Reading a nanobody interface on a DUF493 protein

The binder covers a mixed surface on a DUF493 domain-containing protein from a Flavobacteriaceae bacterium: a hydrophobic patch where helices, strands and the C-terminal tail meet, bordered by lysines.

The target sequence is MSNNTADEFYEKLKKQLDELNVWPSIYPFKFILPNDVEKHEQLKNCFHDLDAKIAVKTSKTKKYFSFTILVEMPNADAIIDKYKEVTKIDGIISL

The starting binder, a nanobody, is QVQLVQSGGGLVQAGGSLRLSCAASVRISSIAAIGWYRQAPGKQRELVADINSFGRENYADSGKGRFTISRDNAKNTVYLQMNRLKPEDTAVYYCHAVYDEGSVSEAWGQGTQVTVSS

Computed backbone of the complex, before any changes:
């Protein structure tokens, strides 16, 4: 059973992104991380070289932090590459 | 608030299989991550497996290769198929969801006992 493999998922995402957008476009990445400063810095570093605007919200219990990262992306492949990069951060949830 | 209703579980002999189910009160695709934790007597609650809104599956080492998480979006249900069960898998299993409704929240199912006899 090959459903939900990363490659199949990203191929579907690419098609959806290309159907709904004209490039370049501002893309709103959204991630959830636990309350761990090192992981928060890892996430920010993934966007270091981009002119990104980052907004952070905490959960009521402060157990989780939600990151909204607005950045101009040149195409769908760049977006997917960024997801693949950030997914290496242990415990990250991509929205 | 998201509600999680669990079913499945029970007593099984070592080497056997069980499937746990967790039905959500909202669409599974709108939940950031949903999956299973377990807690054995005297131990801390630990992750078993989860699946995110993208459909990416994540497994703890203890069940890797024996356990499979899946979802059925039409039924708003996530499943944990547990094969080749060992006495060490004996625990209360809890469904867990992380979701965003303006702020990040979490929900827990009621728990179900899994007992694996040797």
């Amino acid at each position: 059973m090959s459903n939900n493999t990363a490659d199949e998922f990203y191929e579907k995402l690419k098609k959806q992104l290309d159907e709904l957008n004209v490039w370049p476009s501002i893309y709103p990445f959204k991630f959830i991380l636990p309350n761990d400063v090192e992981k928060h810095e890892q996430l920010k570093n993934c966007f270091h070289d981009l002119d990104a605007k980052i907004a952070v919200k905490t959960s009521k219990t402060k157990k989780y932090f939600s990151f909204t990262i607005l950045v101009e992306m040149p195409n769908a492949d760049a977006i997917i590459d960024k997801y693949k990069e950030v997914t290496k951060i242990d415990g990250i949830i991509s929205l | 608030q998201v509600q999680l209703v669990q079913s499945g579980g029970g007593l099984v002999q070592a080497g056997g299989s069980l499937r746990l189910s967790c039905a959500a009160s909202v669409r599974i695709s709108s939940i950031a991550a949903i999956g299973w934790y377990r807690q054995a007597p005297g131990k801390q609650r630990e992750l078993v497996a989860d699946i995110n809104s993208f459909g990416r599956e994540n497994y703890a080492d203890s069940g890797k290769g024996r356990f499979t998480i899946s979802r059925d979006n039409a039924k708003n249900t996530v499943y944990l198929q547990m094969n080749r069960l060992k006495p060490e898998d004996t625990a209360v299993y809890y469904c867990h969801a992380v979701y965003d409704e303006g702020s990040v929240s979490e929900a827990w199912g009621q728990g179900t006992q899994v007992t694996v006899s040797s």

Residues are numbered sequentially along each chain, not by an antibody scheme. Every structure here, and every gain, loss or tie, comes from computation rather than measurement. Mutations are always in the binder, and the residues they touch belong to the target. Each variant is built on and compared with the current lead, initially the starting nanobody.

1. A32L changes a CDR1 alanine resting on the target's Leu95, and G55S a CDR2 glycine with no steady contact. Before we order this variant, does it hurt binding? Yes, predicted binding suffers. No reliable pose emerges, so crowding by leucine and lost glycine flexibility are only possibilities.

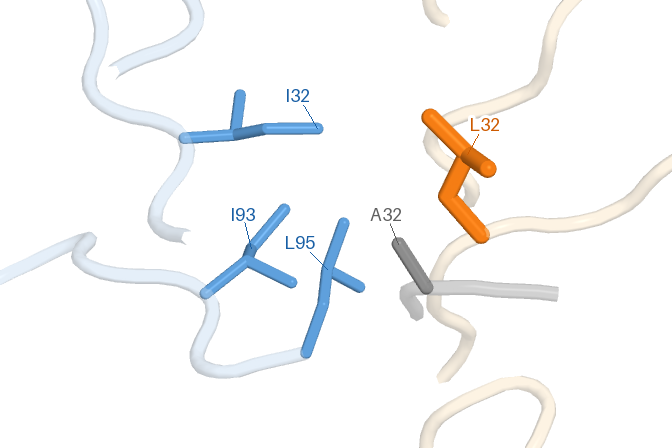
A32L beside target Ile32, Ile93 and Leu95, with the old side chain gray, the new one orange and target residues blue. Dashes in these pictures mark polar contacts in a single prediction; some don't hold up in repeat predictions, and the text doesn't count them.

2. V104F enlarges a CDR3 valine lying against the target's Ile32, Tyr64 and Ser66. Would that be a gain or a loss? A predicted loss. The variant cannot be placed with confidence, but this lone mutation suggests that the spot suits valine better than a bulky ring.

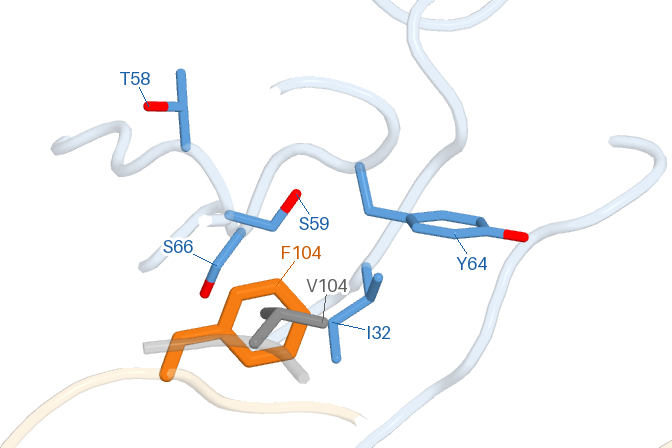
V104F with target Ile32, Tyr64 and Ser66.

3. In CDR3, V98A trims a valine touching the target's Ile32, Tyr64 and Ile93, while E106Q neutralizes a glutamate paired with Lys63. Does this undermine the current lead? Yes, by prediction it does. The pose is uncertain, and either less hydrophobic contact or the missing charge could be responsible.

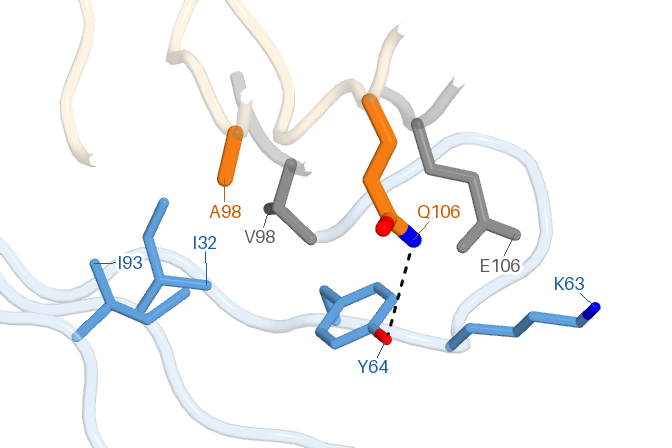
V98A and E106Q with target Ile32, Lys63, Tyr64 and Ile93.

4. F54Q replaces a CDR2 ring contacting the target's Phe9, Tyr83, Ser94 and Leu95. D100N alters the CDR3 salt-bridge partner of Lys30, and V104I lengthens the valine on Ile32, Tyr64 and Ser66. What is the likely effect? A predicted loss in binding, without a dependable pose. Giving up both a hydrophobic side chain and a charge may be costly.

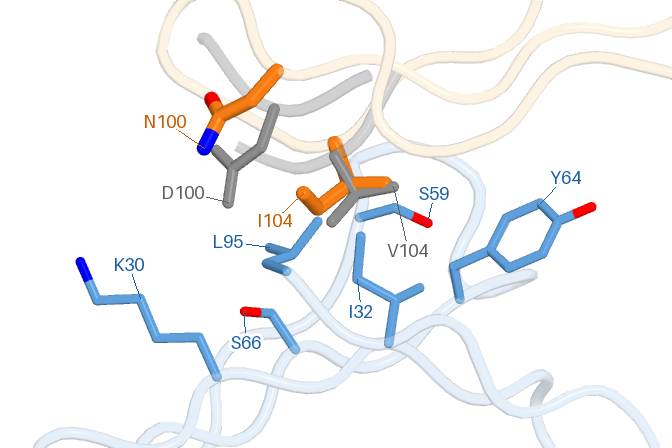
V104I and D100N with target Lys30, Ile32, Tyr64 and Ser66.

5. S53M replaces a CDR2 serine hydrogen-bonded to the target's Ser94 backbone, and F54S removes the ring beside Phe9 and Tyr83. Should we expect binding to suffer? Yes, the prediction is worse. With no trustworthy pose, we can only suspect that serine covers the hydrophobic patch poorly or that methionine is too large.

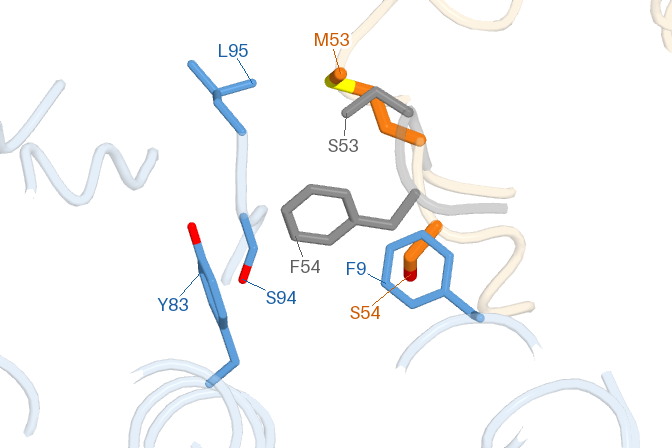
F54S and S53M with target Phe9, Tyr83, Ser94 and Leu95.

6. R56W replaces a CDR2 arginine hydrogen-bonded to the target's Thr87, and V98M the valine on Ile32, Tyr64 and Ile93. Gain or loss? Neither, in the prediction, and the current lead stays. The binder's placement is unresolved, so the tie says little about how either side chain fits.

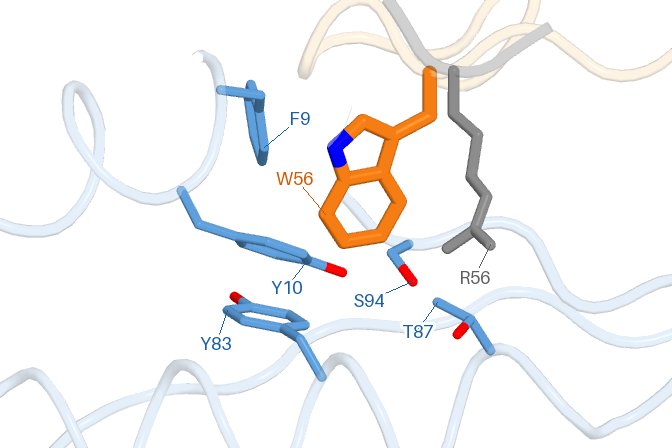
R56W with target Phe9, Tyr83 and Thr87.

7. A32S adds a hydroxyl to the alanine on the target's Leu95, and E57R reverses a CDR2 charge that only grazes Asn4. Does the pair weaken the current lead? Yes, it is predicted to. No firm pose is available, though a hydroxyl may be a poor neighbor for leucine.

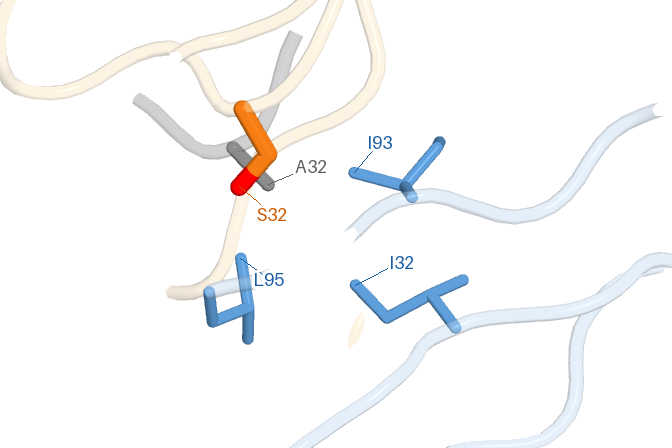
A32S with target Ile32, Ile93 and Leu95.

8. F54I exchanges the ring on the target's Phe9, Tyr83, Ser94 and Leu95 for a branched chain. S103D puts a charge at a CDR3 position with no steady contact. What is likely to happen? A large predicted gain, making this the current lead. Ile54 keeps the ring's partners, while Asp103 meets the target's Ser59 and Lys60 and hydrogen-bonds to the Lys60 backbone. The binder's Asn52 also bonds to the Ser94 backbone, Arg56 reaches Phe9, and Glu106 settles against Lys63. A better hydrophobic fit and a new loop attachment may both contribute.

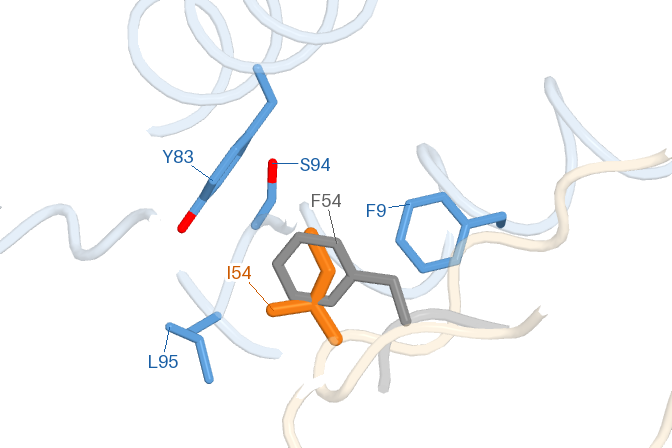
F54I with target Phe9, Tyr83, Ser94 and Leu95.

9. In CDR2, N52Y replaces the asparagine bonded to the target's Ser94 backbone, and R56V shortens the arginine on Phe9. Would ordering this variant cost us binding? Yes, the prediction says so. Tyr52 lies along the target's Ile92, Ile93 and Ser94, bonding to the Ile92 backbone instead, while Val56 only brushes Tyr10 and Thr87. The new contacts apparently do not repay those surrendered.

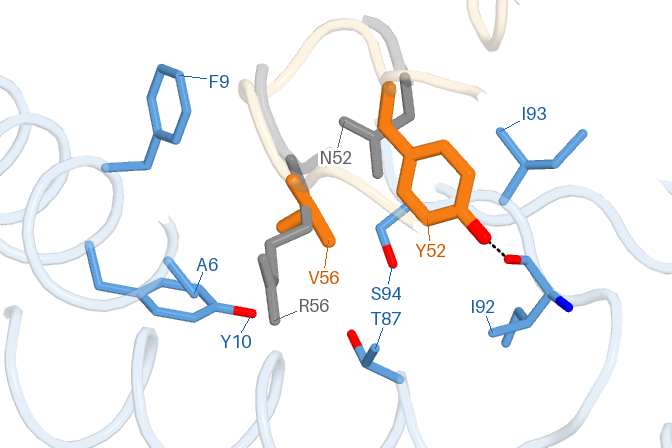
N52Y and R56V with target Phe9, Thr87, Ile92, Ile93 and Ser94.

10. S53I enlarges the serine now touching the target's Leu95, and R56K replaces the arginine on Phe9. Is that a gain or a loss? A large predicted loss. Ile53 still touches Leu95, but Lys56 hardly reaches Phe9 or Thr87. The binder's Ala32 loses Leu95, Asn52 its Ser94 bond, and Ile54 its Tyr83 contact. Extra bulk at 53 may unseat the neighbors, though neither mutation is tested alone.

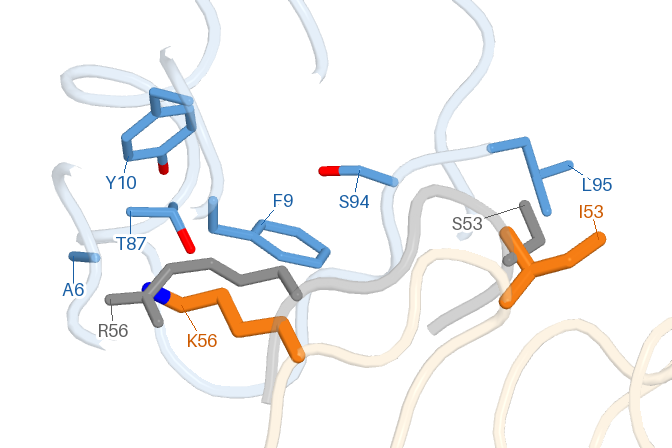
R56K and S53I with target Phe9, Thr87, Ser94 and Leu95.

11. A33S adds a hydroxyl to the CDR1 alanine against the target's Ile93. Does it undermine the current lead? No, it is predicted to keep pace, and the lead stays. Ser33 retains the contact, suggesting that either small side chain fits.

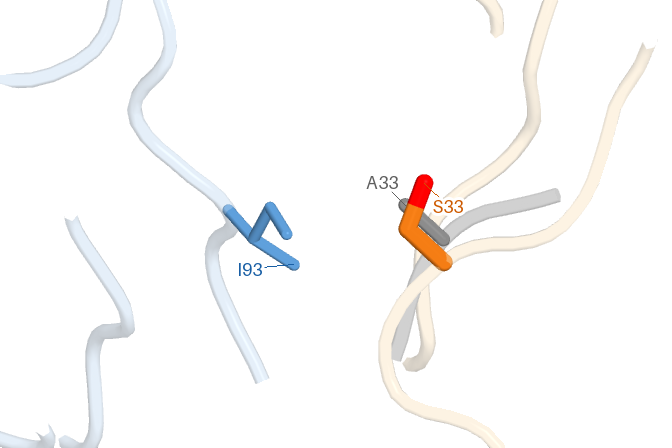
A33S with target Ile93.

12. N52S shortens the asparagine bonded to the target's Ser94 backbone, H96F replaces a CDR3 histidine skimming Tyr64, and V98A trims the valine on Tyr64 and Ile93. What effect should we expect? A large predicted loss. The pose is unreliable, but shrinking two contacting side chains could loosen both CDR2 and CDR3.

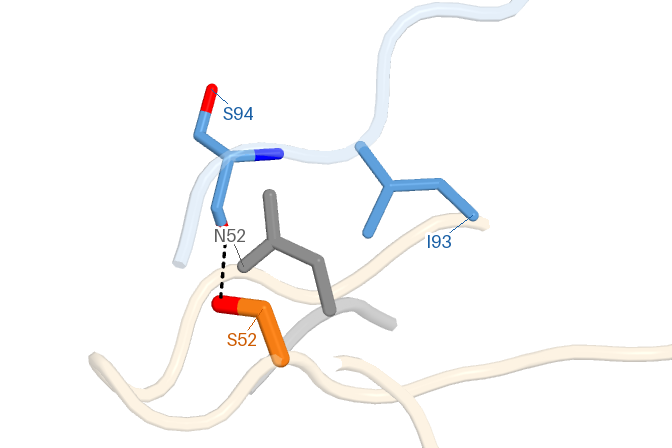
N52S with target Ile93 and Ser94.

13. N52D charges the asparagine bonded to the target's Ser94 backbone, R56K replaces the arginine on Phe9, and N58R lengthens a CDR2 residue with no steady contact. Before we order it, does this hurt? No, it is predicted to help, and all three mutations enter the current lead. Asp52 keeps the bond and touches the target's Ile93, Lys56 meets Thr87 and bonds to the Ile92 backbone, and Arg58 grazes Gly91. The binder's Ser53 gains a bond to the Ser94 backbone and Ile54 reaches Tyr10, though Asp103 leaves Ser59. Added bonding along the tail may explain the gain. R56K also appears in variant 10, so its value may depend on its neighbors.

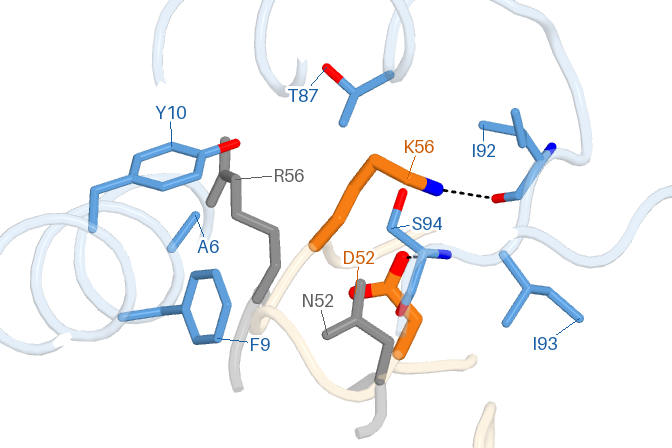
R56K and N52D with target Phe9, Thr87, Ile92, Ile93 and Ser94.

14. S29D charges a CDR1 serine with no steady contact, and A33S again changes the alanine on the target's Ile93. Would binding rise or fall? Neither, as computed, so the lead is unchanged. Asp29 finds no lasting partner and Ser33 stays on Ile93, consistent with a tie.

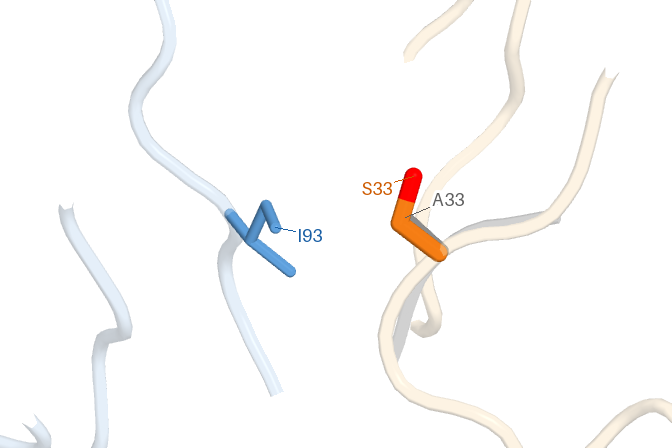
A33S beside target Ile93.

15. A32S alters the alanine on the target's Leu95, while R58N reverts the arginine grazing Gly91. Does this erode the current lead? Yes, severely in the prediction, and no credible pose remains. Every variant that changes Ala32 has fared worse, hinting that a small nonpolar group suits it, but each carries another mutation.

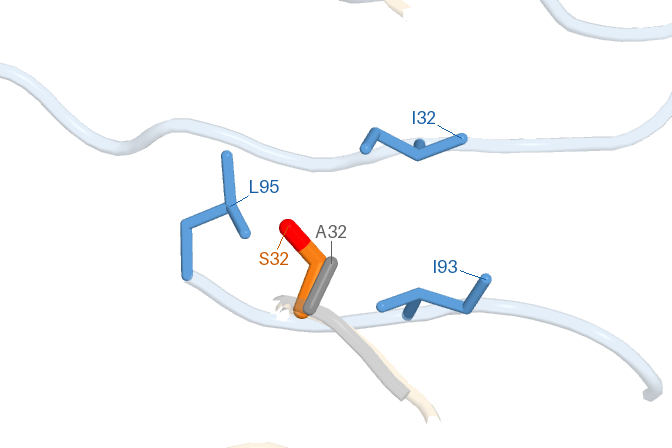
A32S near target Ile32, Ile93 and Leu95.

16. G55M enlarges a glycine skimming the target's Thr5 and Ala6, and K56S shortens the lysine on Thr87 and the Ile92 backbone. E106F replaces the glutamate that pairs with Lys63 and hydrogen-bonds to Tyr64. What is the likely result? A large predicted loss, with the pose in doubt. Phenylalanine can make neither of glutamate's polar interactions, although the CDR2 mutations may also matter.

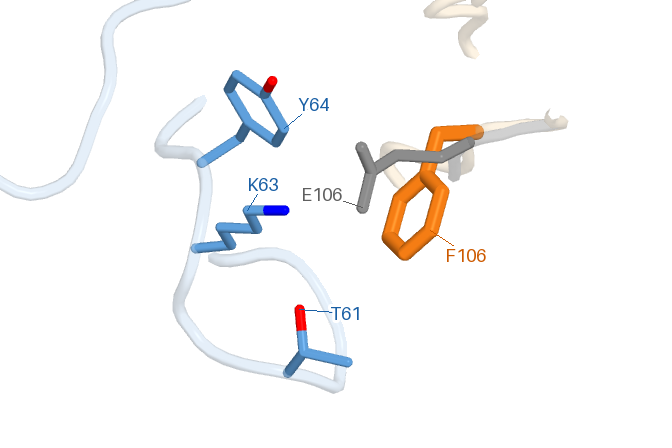
E106F with target Thr61, Lys63 and Tyr64.

17. E106D shortens that same glutamate, the partner of the target's Lys63 and Tyr64. Would we be ordering a weaker binder? No, it is predicted to be stronger and becomes the current lead. Asp106 keeps the salt bridge and hydrogen bond and now rests against Tyr64, perhaps because a shorter acid seats more snugly. Elsewhere, the binder's Ser53 trades a Ser94 bond for contact with Leu95, Lys56 trades its Ile92 bond for Phe9, Asp103 regains Ser59, and Ile54 leaves Tyr10.

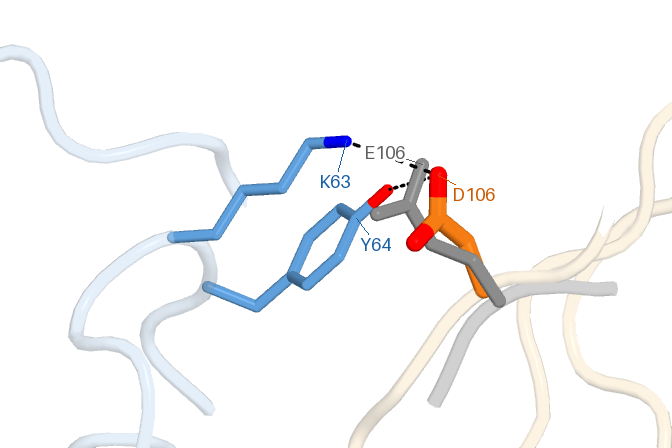
E106D with target Lys63 and Tyr64.

18. S53W enlarges the serine that touches the target's Leu95 and shares a main-chain hydrogen bond with Ser94. D103N neutralizes the aspartate on Ser59 and Lys60. A gain or a loss? A large predicted loss. The pose shifts: Trp53 meets the target's Phe9 and Leu95, while Asn103 merely brushes Lys57 and Thr58. The binder's Asp52 lets go of Ser94, Ile54 leaves Leu95 for Ala6 and Tyr10, and Lys56 bonds to the Thr87 backbone. Bulk may displace CDR2 while the lost charge loosens CDR3.

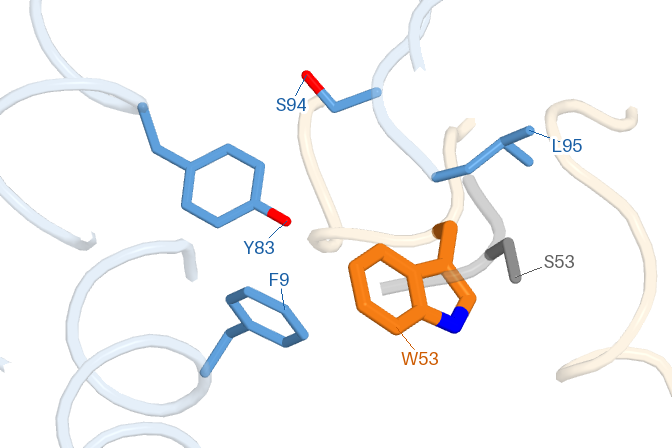
S53W with target Phe9, Tyr83, Ser94 and Leu95.

19. A33S changes the alanine on the target's Ile93, Y59P a CDR2 tyrosine grazing Met1, and D103Y the aspartate on Ser59 and Lys60. Does this undercut the current lead? Yes, by a wide predicted margin. Ser33 keeps Ile93, Pro59 touches Met1, and Tyr103 touches Lys60 without the backbone bond. The binder's Val98 gains Ile32, but Ser53 loses its main-chain bond and Lys56 leaves Phe9. Since A33S alone is neutral in variant 11, suspicion falls on the proline or the lost aspartate.

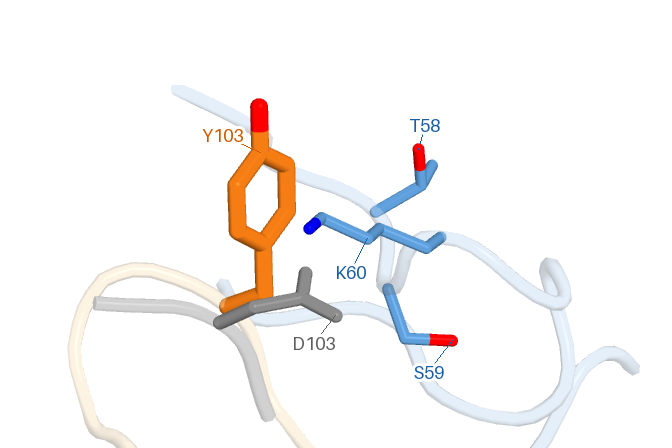
D103Y with target Thr58, Ser59 and Lys60.

The best design is variant 17, which carries N52D, F54I, R56K, N58R, S103D and E106D. It has a confidently modelled interface and is predicted to bind far better than the start.

Its sequence is QVQLVQSGGGLVQAGGSLRLSCAASVRISSIAAIGWYRQAPGKQRELVADIDSIGKERYADSGKGRFTISRDNAKNTVYLQMNRLKPEDTAVYYCHAVYDEGDVSDAWGQGTQVTVSS

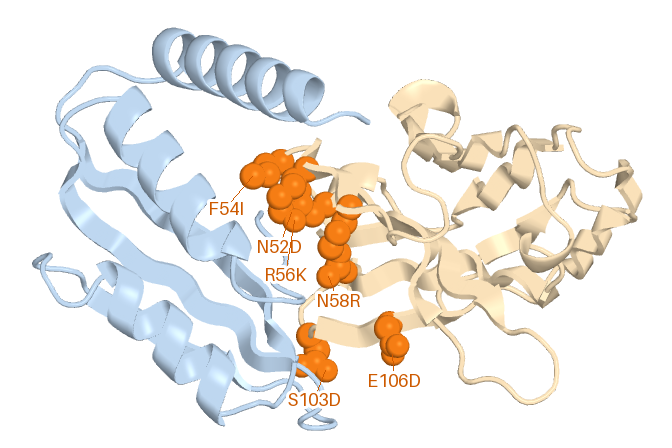
The whole final complex, with the target pale blue, the binder pale orange and side chains that differ from the start as orange spheres.

For this target, the predictions favor compact hydrophobic side chains on the nonpolar patch. The binder's Ile54 covers the target's Phe9, Tyr83, Ser94 and Leu95, while Val98 and Val104 together cover Ile32, Tyr64 and Ile93. Along the target's tail, small binder residues fare best: alanine at 32, alanine or serine at 33, and Ser53, which joins Asp52 in bonding to the Ser94 backbone.

Around the edges, they favor complementary charge. The binder's Asp100 pairs with the target's Lys30, Asp106 with Lys63, and Arg58 with Asp90 in the final model. Asp103 holds the target's Lys60 backbone, and the long chain of Lys56 lies against Phe9 and Thr87.

They disfavor a bulky ring at binder position 104, larger residues at 53, polar ones at 54, and removal of the acids at 100, 103 and 106. Only V104F and E106D isolate a predicted loss or gain, so the other preferences are inferred from mutations made together.